The binder covers a largely hydrophobic patch of helix and loop on a DUF1858 domain-containing protein from Methanobrevibacter. A 73-residue minibinder, it lays two helices against this surface.

Target sequence: MVEITSKTKYMDLLNEYPLLKTDLVKKNPKFGFLVTPMGKISLWESDLSEVSERAEMTVEDTVNLFIELVNSY

Starting binder: SENLTPEEKARRRATLRRLLPEAEQEYRDTVAALRAAAGRIGEDVAARLIAEHTRLFAEAVRKLNELMRKLSQ

The two are predicted to dock like this:
């Protein structure tokens, strides 16, 4: 089982699960910029708590979204 | 980055070097699309969105340069 928390690194998840680039945007269009090359550079060292700020979501909702998608693969 | 081997640093630098031209192309494509849409969405709206994307691109370049500098140490 994959453990994902607010301290999990965004780029680690994107690298491990290539389908996240598409599926995050399908679930929440606010990820549109965050999966682009500019967004990846901006979030290169970021954990999911910083991602939640950029996506304008709570940390809890952000972590749960990643858990839902990763577990479905 | 502080505990990375020289080989790991080189791989991360190579990845960032590939992301830069991708970010440049997406920036140019976004600006071109906004200019083409300006009659439909309003010249003032297009100009504001272009300025915002230009700022985001400039921030991404600064971040990339910082990351590359860290990986060269």
């Amino acid at each position: 089982m994959v453990e994902i928390t607010s301290k999990t690194k965004y780029m680690d998840l994107l690298n491990e699960y290539p389908l996240l680039k598409t599926d995050l945007v399908k679930k929440n269009p606010k990820f549109g910029f965050l999966v682009t090359p500019m967004g990846k550079i901006s979030l290169w060292e970021s954990d999911l708590s910083e991602v939640s700020e950029r996506a304008e979501m709570t940390v809890e909702d952000t972590v749960n979204l990643f858990i839902e998608l990763v577990n479905s693969y | 980055s502080e505990n990375l081997t020289p080989e790991e640093k080189a791989r991360r630098r190579a990845t960032l070097r590939r992301l830069l031209p991708e970010a440049e192309q997406e920036y140019r494509d976004t600006v071109a699309a906004l200019r083409a849409a300006a009659g439909r969405i309003g010249e003032d709206v297009a100009a504001r969105l272009i300025a915002e994307h230009t700022r985001l691109f400039a921030e991404a370049v600064r971040k990339l340069n910082e990351l590359m500098r860290k990986l060269s140490q």

All structures and outcomes here are computed predictions, untested by experiment. Each mutant is built on and compared with the incumbent, the best design so far. Residues belong to the binder unless marked as the target's.

## Mutant 1

Q: With p.Leu19His, does the binder become less sticky toward the target?

A: Yes, it is predicted to be far less sticky. Leu19, in the first helix, rests against target Pro37, Lys40, Ile41 and Trp44. The mutant cannot be placed reliably, so its contacts are unknown, but polar histidine presumably suits this greasy spot poorly. The starting design stays.

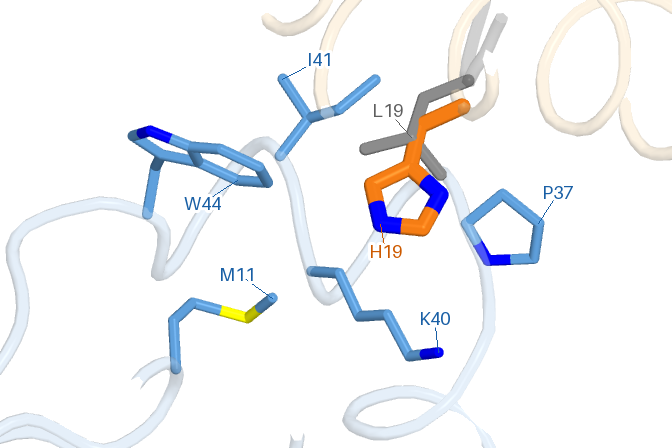
p.Leu19His near target Pro37, Lys40, Ile41 and Trp44, with the old side chain gray, the new one orange and target residues blue. The close-ups each come from a single predicted structure, whose polar contacts are dashed; the description keeps to bonds found in a majority of the models.

## Mutant 2

Q: What happens to binding when the binder carries p.Leu19Tyr and p.Tyr27Leu?

A: Predicted binding deteriorates. Tyr19 keeps target Lys40, Ile41 and Trp44 but loses target Pro37, while Leu27 only grazes target Met38, which the tyrosine lay against. Either loss could matter, and neither replacement is kept.

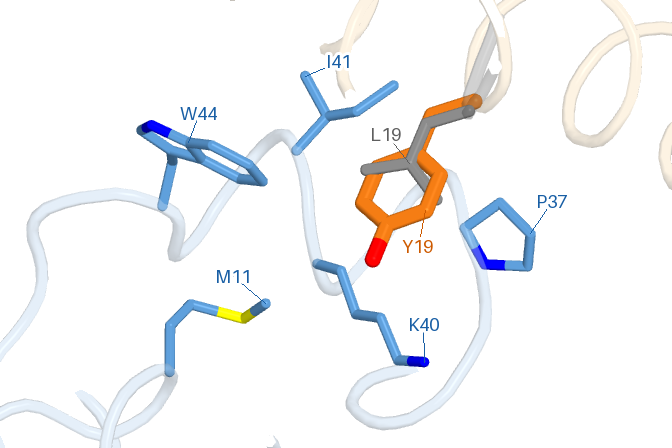
p.Leu19Tyr near target Pro37, Lys40, Ile41 and Trp44.

## Mutant 3

Q: Does p.Leu64Phe reduce the binder's affinity?

A: No, predicted affinity increases, and this becomes the incumbent. The contacts do not explain why. In the second helix, Phe64 touches target Ile41 less than leucine did, Leu19 loses target Lys40, and Glu66 comes near the like-charged target Glu45.

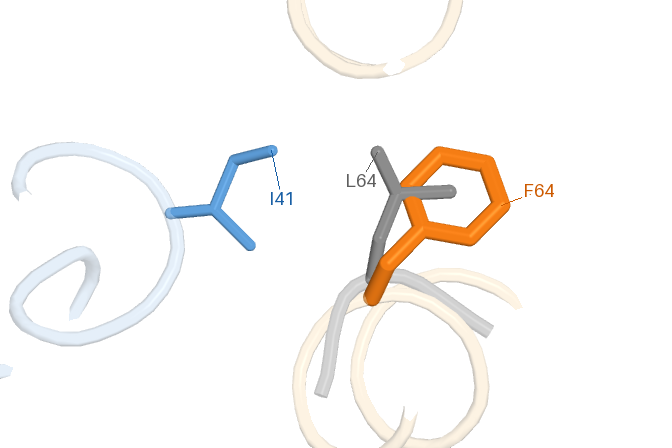
p.Leu64Phe beside target Ile41.

## Mutant 4

Q: Would p.Leu19Ala with p.Ala60Gly count as affinity-maturing?

A: No, the pair erodes modelled affinity and is dropped. Ala19 keeps target Ile41 but no longer reaches target Pro37 or Trp44. Gly60 merely brushes the surface, and Lys63 loses its salt bridge to target Glu45. Thinner packing is a plausible cause, and glycine may also loosen the helix.

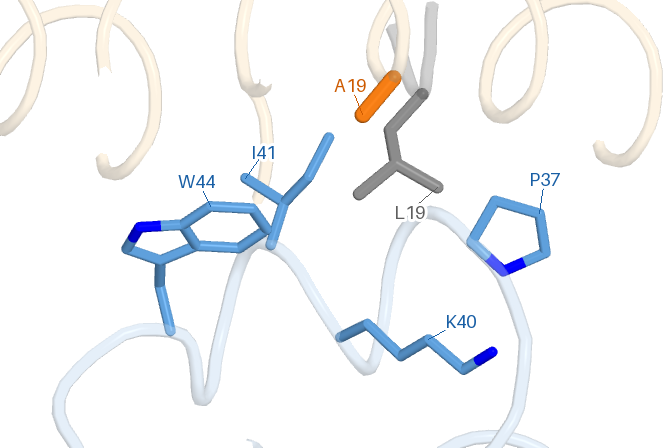
p.Leu19Ala near target Pro37, Lys40, Ile41 and Trp44.

## Mutant 5

Q: At a best estimate, do p.Leu19Ser and p.Ala60Lys strengthen, weaken or preserve binding?

A: They weaken it greatly, by this prediction, and are discarded. Both original side chains touch target Ile41. With no dependable bound structure for the mutant, we can only infer that a small polar group and a long charged one fit this hydrophobic area badly.

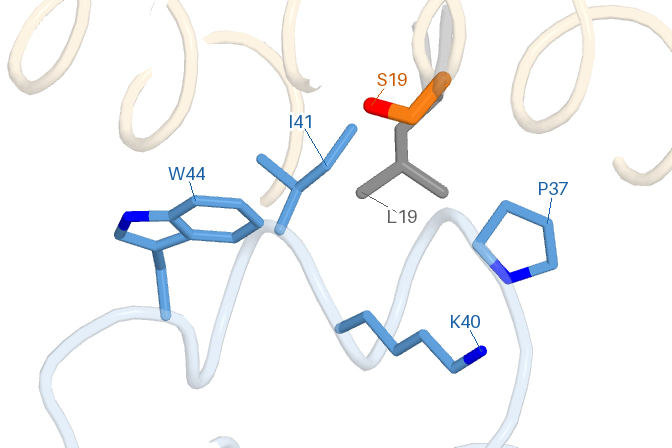
p.Leu19Ser, laid onto the incumbent's pose, near target Pro37, Lys40, Ile41 and Trp44.

## Mutant 6

Q: With p.Tyr27Leu and p.Glu59Asp, does the binder become less sticky?

A: No, it is predicted to be about equally sticky. In this incumbent, Tyr27 only skims target Met38, as does its replacement, and neither acid at 59 has a lasting target contact. Little seems to be at stake, and the incumbent stays.

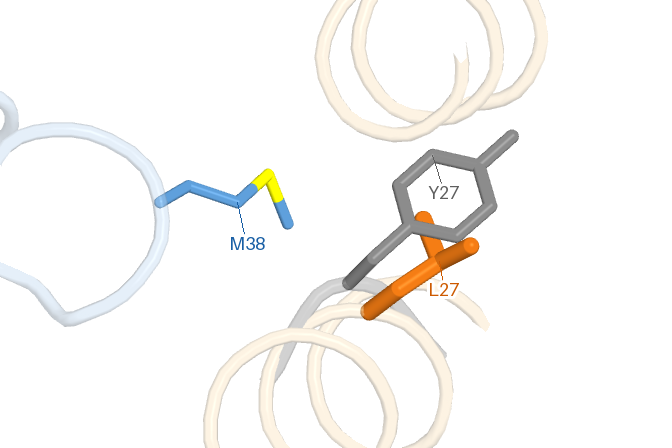
p.Tyr27Leu beside target Met38.

## Mutant 7

Q: What happens to binding with p.Glu59Val and p.Lys63Leu?

A: It is expected to deteriorate sharply, so both are dropped. Lys63 lies against target Ile41 and forms a salt bridge with target Glu45, whereas Leu63 meets target Ser42 instead. Position 59 has no stable contact either way, making the lysine the likelier cause, although valine also favors helices less than glutamate does.

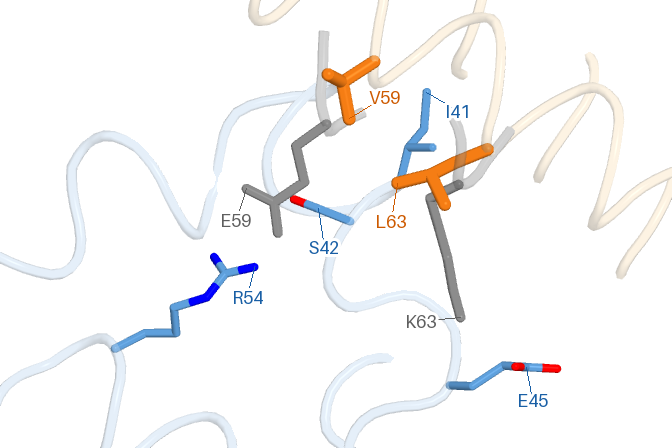
p.Lys63Leu and p.Glu59Val near target Ile41, Ser42, Glu45 and Arg54.

## Mutant 8

Q: Do p.Leu20Phe and p.His53Met reduce affinity?

A: No, computed affinity rises, and both join the incumbent. Two glancing contacts become firm, Phe20 with target Ile41 and Met53 with target Met38. Glu26 also gains packing and a backbone hydrogen bond at target Met38. The new hydrophobic side chains probably fill space better, though their contributions cannot be separated.

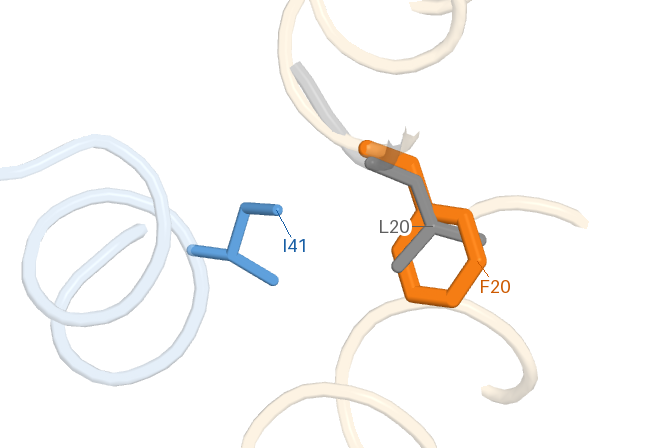
p.Leu20Phe beside target Ile41.

## Mutant 9

Q: Would p.Arg12Trp be an affinity-maturing change?

A: No, predicted affinity stays about flat. Trp12 settles against target Trp44, which arginine hardly reached, and Tyr27 gains contact with target Met38. The added packing brings no clear benefit, so Arg12 stays.

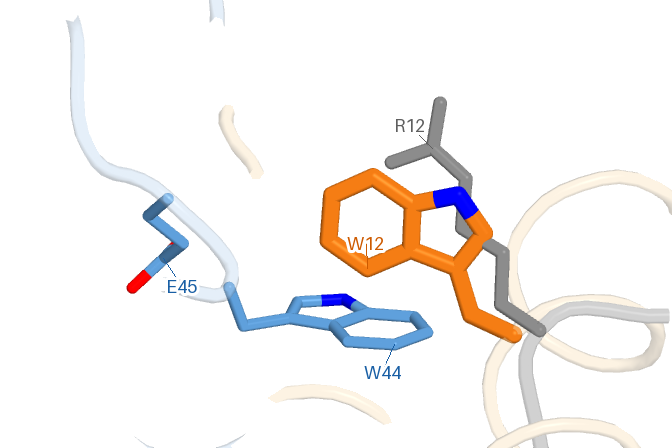
p.Arg12Trp near target Trp44 and Glu45.

## Mutant 10

Q: Would you estimate that p.Leu56Trp and p.Ala60Gln strengthen, weaken or preserve binding?

A: They weaken modelled binding severely and are rejected. Trp56 keeps target Phe33 and adds target Met38 and Ser42. Gln60 hydrogen-bonds to the backbone of target Ser42 but leaves target Ile41. Meanwhile, Phe57 loses target Met38, and Glu59 loses a salt bridge to target Arg54. The added bulk may displace neighboring contacts.

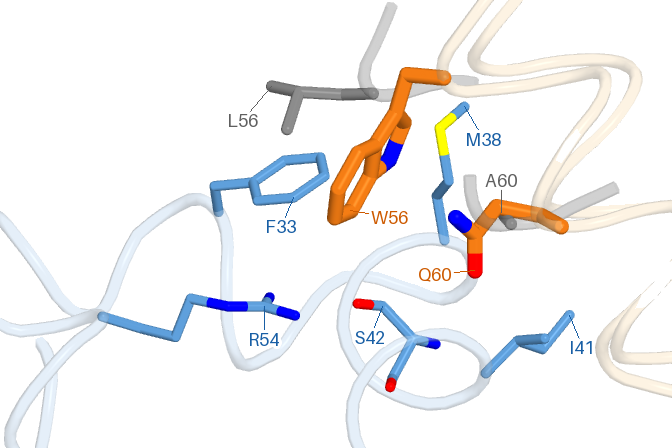
p.Leu56Trp and p.Ala60Gln near target Phe33, Met38, Ile41, Ser42 and Arg54.

## Mutant 11

Q: With p.Arg12Asp and p.Glu26Gln, does the binder become less sticky?

A: No, it is predicted to become stickier, and both are carried forward. Asp12 sits against target Trp44 more fully than arginine did. Gln26 keeps glutamate's hydrogen bonds to target Thr36 and the backbone of target Met38. A neutral amide may cost less to bury than a charge, but neither replacement is tested alone.

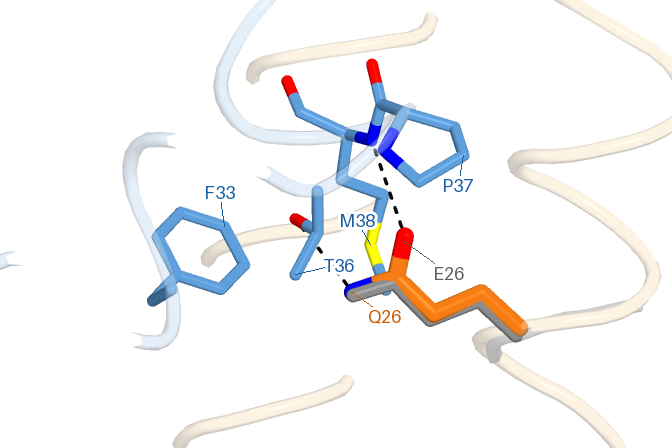
p.Glu26Gln near target Phe33, Thr36, Pro37 and Met38.

## Mutant 12

Q: What happens to binding when the binder carries p.Asp12Pro and p.Phe57Leu?

A: Predicted binding stays roughly level. Pro12 retains only faint contact with target Trp44, while Leu57 meets target Met38 as phenylalanine did, suggesting that the ring is dispensable there. The incumbent is unchanged.

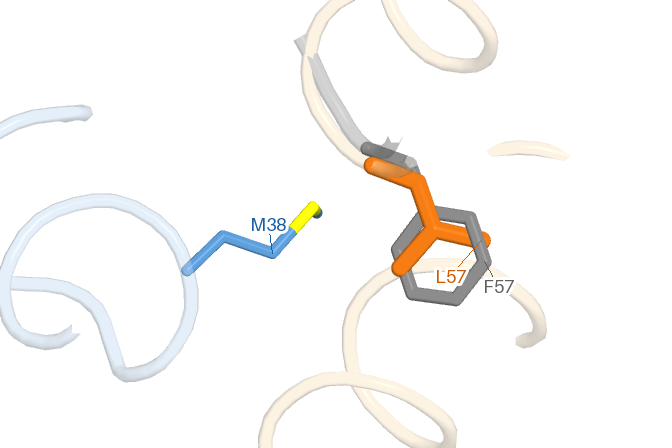
p.Phe57Leu beside target Met38.

## Mutant 13

Q: Do p.Glu59Asp and p.Ala60Val reduce affinity?

A: No, computed affinity seems steady. Val60, still small and nonpolar, keeps alanine's contacts with target Met38 and Ile41. The shorter Asp59 loses the salt bridge to target Arg54, apparently at little cost. Neither is adopted.

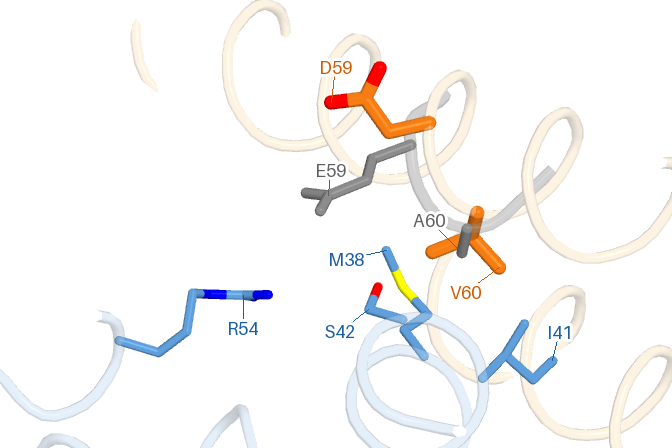
p.Ala60Val and p.Glu59Asp near target Met38, Ile41, Ser42 and Arg54.

## Mutant 14

Q: Would p.Leu19Ile with p.Lys70Arg be considered affinity-maturing?

A: No, modelled affinity is essentially flat, and the incumbent remains. Ile19 holds target Pro37 and Ile41 while giving up target Trp44, and Arg70 preserves the salt bridge to target Glu45. Both retain the original chemistry, which probably explains the tolerance.

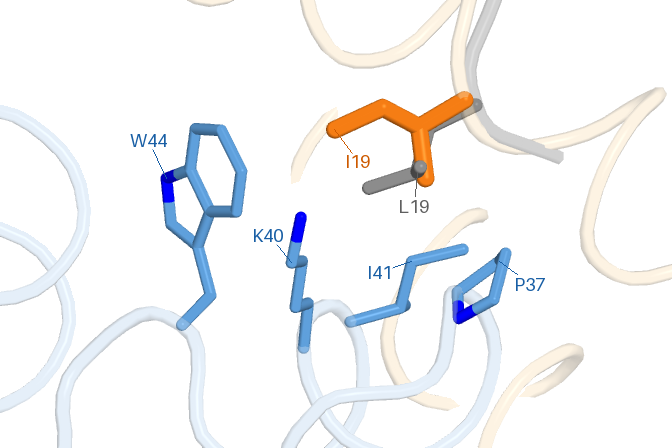
p.Leu19Ile near target Pro37, Lys40, Ile41 and Trp44.

## Mutant 15

Q: At a best estimate, do p.Ala23Phe and p.Glu59Lys strengthen, weaken or preserve binding?

A: They weaken it greatly, by this prediction, and are set aside. Phe23 keeps target Pro37 and Met38 and extends to target Ile41, which Phe20 and Ala60 both lose. Lys59 gives up the salt bridge to target Arg54. Crowding, charge reversal or both could be responsible.

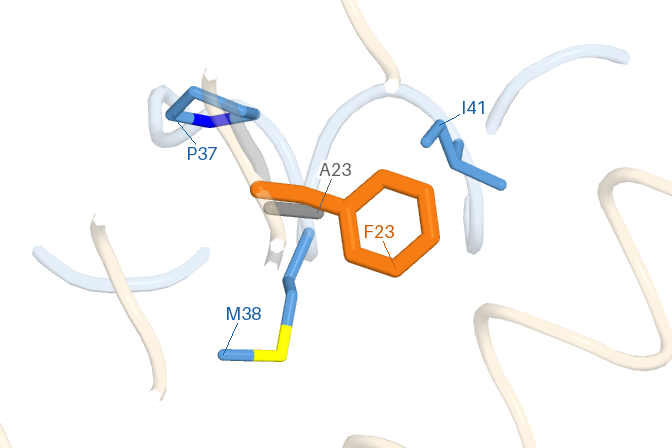
p.Ala23Phe near target Pro37, Met38 and Ile41.

## Mutant 16

Q: With p.Leu56Glu and p.Glu59Asp, does the binder become less sticky?

A: No, its predicted stickiness is about the same. Glu56 still touches target Phe33 and takes over the bridge to target Arg54 from position 59. Met53 gains target Phe33, while Ala60 loses target Met38 and Ile41. Gains and losses may cancel, and the incumbent stays.

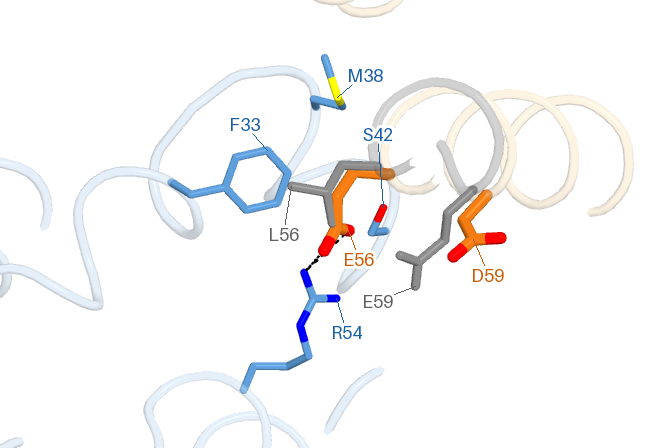
p.Leu56Glu and p.Glu59Asp near target Phe33, Met38, Ser42 and Arg54.

## Mutant 17

Q: What happens to binding with p.Ser1Lys?

A: It is expected to stay level, and the replacement is not kept. Ser1, in the loop that begins the chain, scarcely reaches target Glu45, and Lys1 finds no lasting partner despite its positive charge.

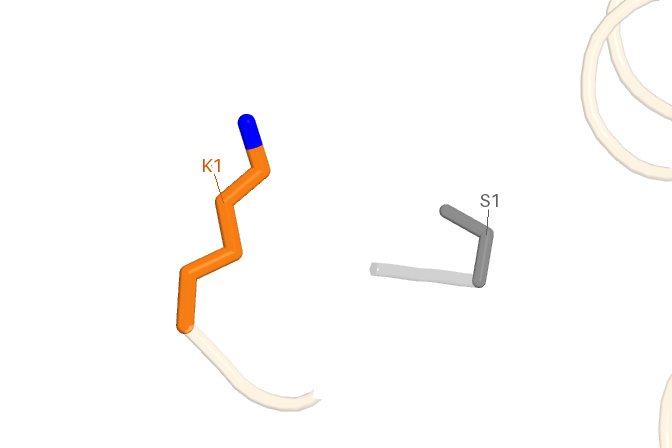
p.Ser1Lys, with the old binder laid onto the new pose and no target residue close enough to draw.

## The resulting design

Mutant 11 is the best overall, and it is predicted to bind far better than the starting design, with a confidently modelled interface. It carries p.Arg12Asp, p.Leu20Phe, p.Glu26Gln, p.His53Met and p.Leu64Phe.

Final binder: SENLTPEEKARDRATLRRLFPEAEQQYRDTVAALRAAAGRIGEDVAARLIAEMTRLFAEAVRKFNELMRKLSQ

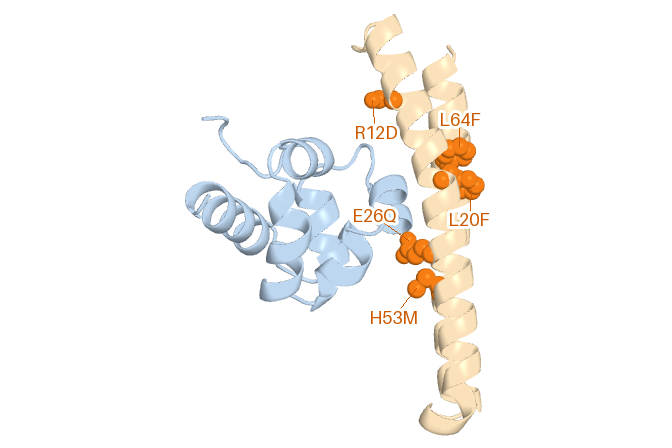
The whole final complex, with the target pale blue, the binder pale orange and side chains that differ from the start as orange spheres.

## What this target wants

The predictions favor hydrophobic cover over target Pro37, Met38, Ile41 and Trp44. That means a branched aliphatic residue at 19, leucine or isoleucine, along with the pairing of Phe20 and Met53. Phe64 helps too, for reasons its contacts leave open. Small nonpolar residues appear to suit the close quarters, with alanine at 23 and alanine or valine at 60.

Around this core, the favored design has Gln26, introduced alongside Asp12, hydrogen-bonding to target Thr36 and the backbone of target Met38. Positive side chains at 63 and 70 pair with target Glu45. Positions 1, 12, 27 and 57 allow some variation, and the salt bridge from 59 looks optional.

The predictions argue against histidine at 19. Less certainly, because the replacements came in pairs, they also disfavor tyrosine or tiny residues there, a ring at 23, glycine or long polar side chains at 60, tryptophan at 56, and the loss of Lys63. Added bulk appears useful where it fills a gap without displacing its neighbors.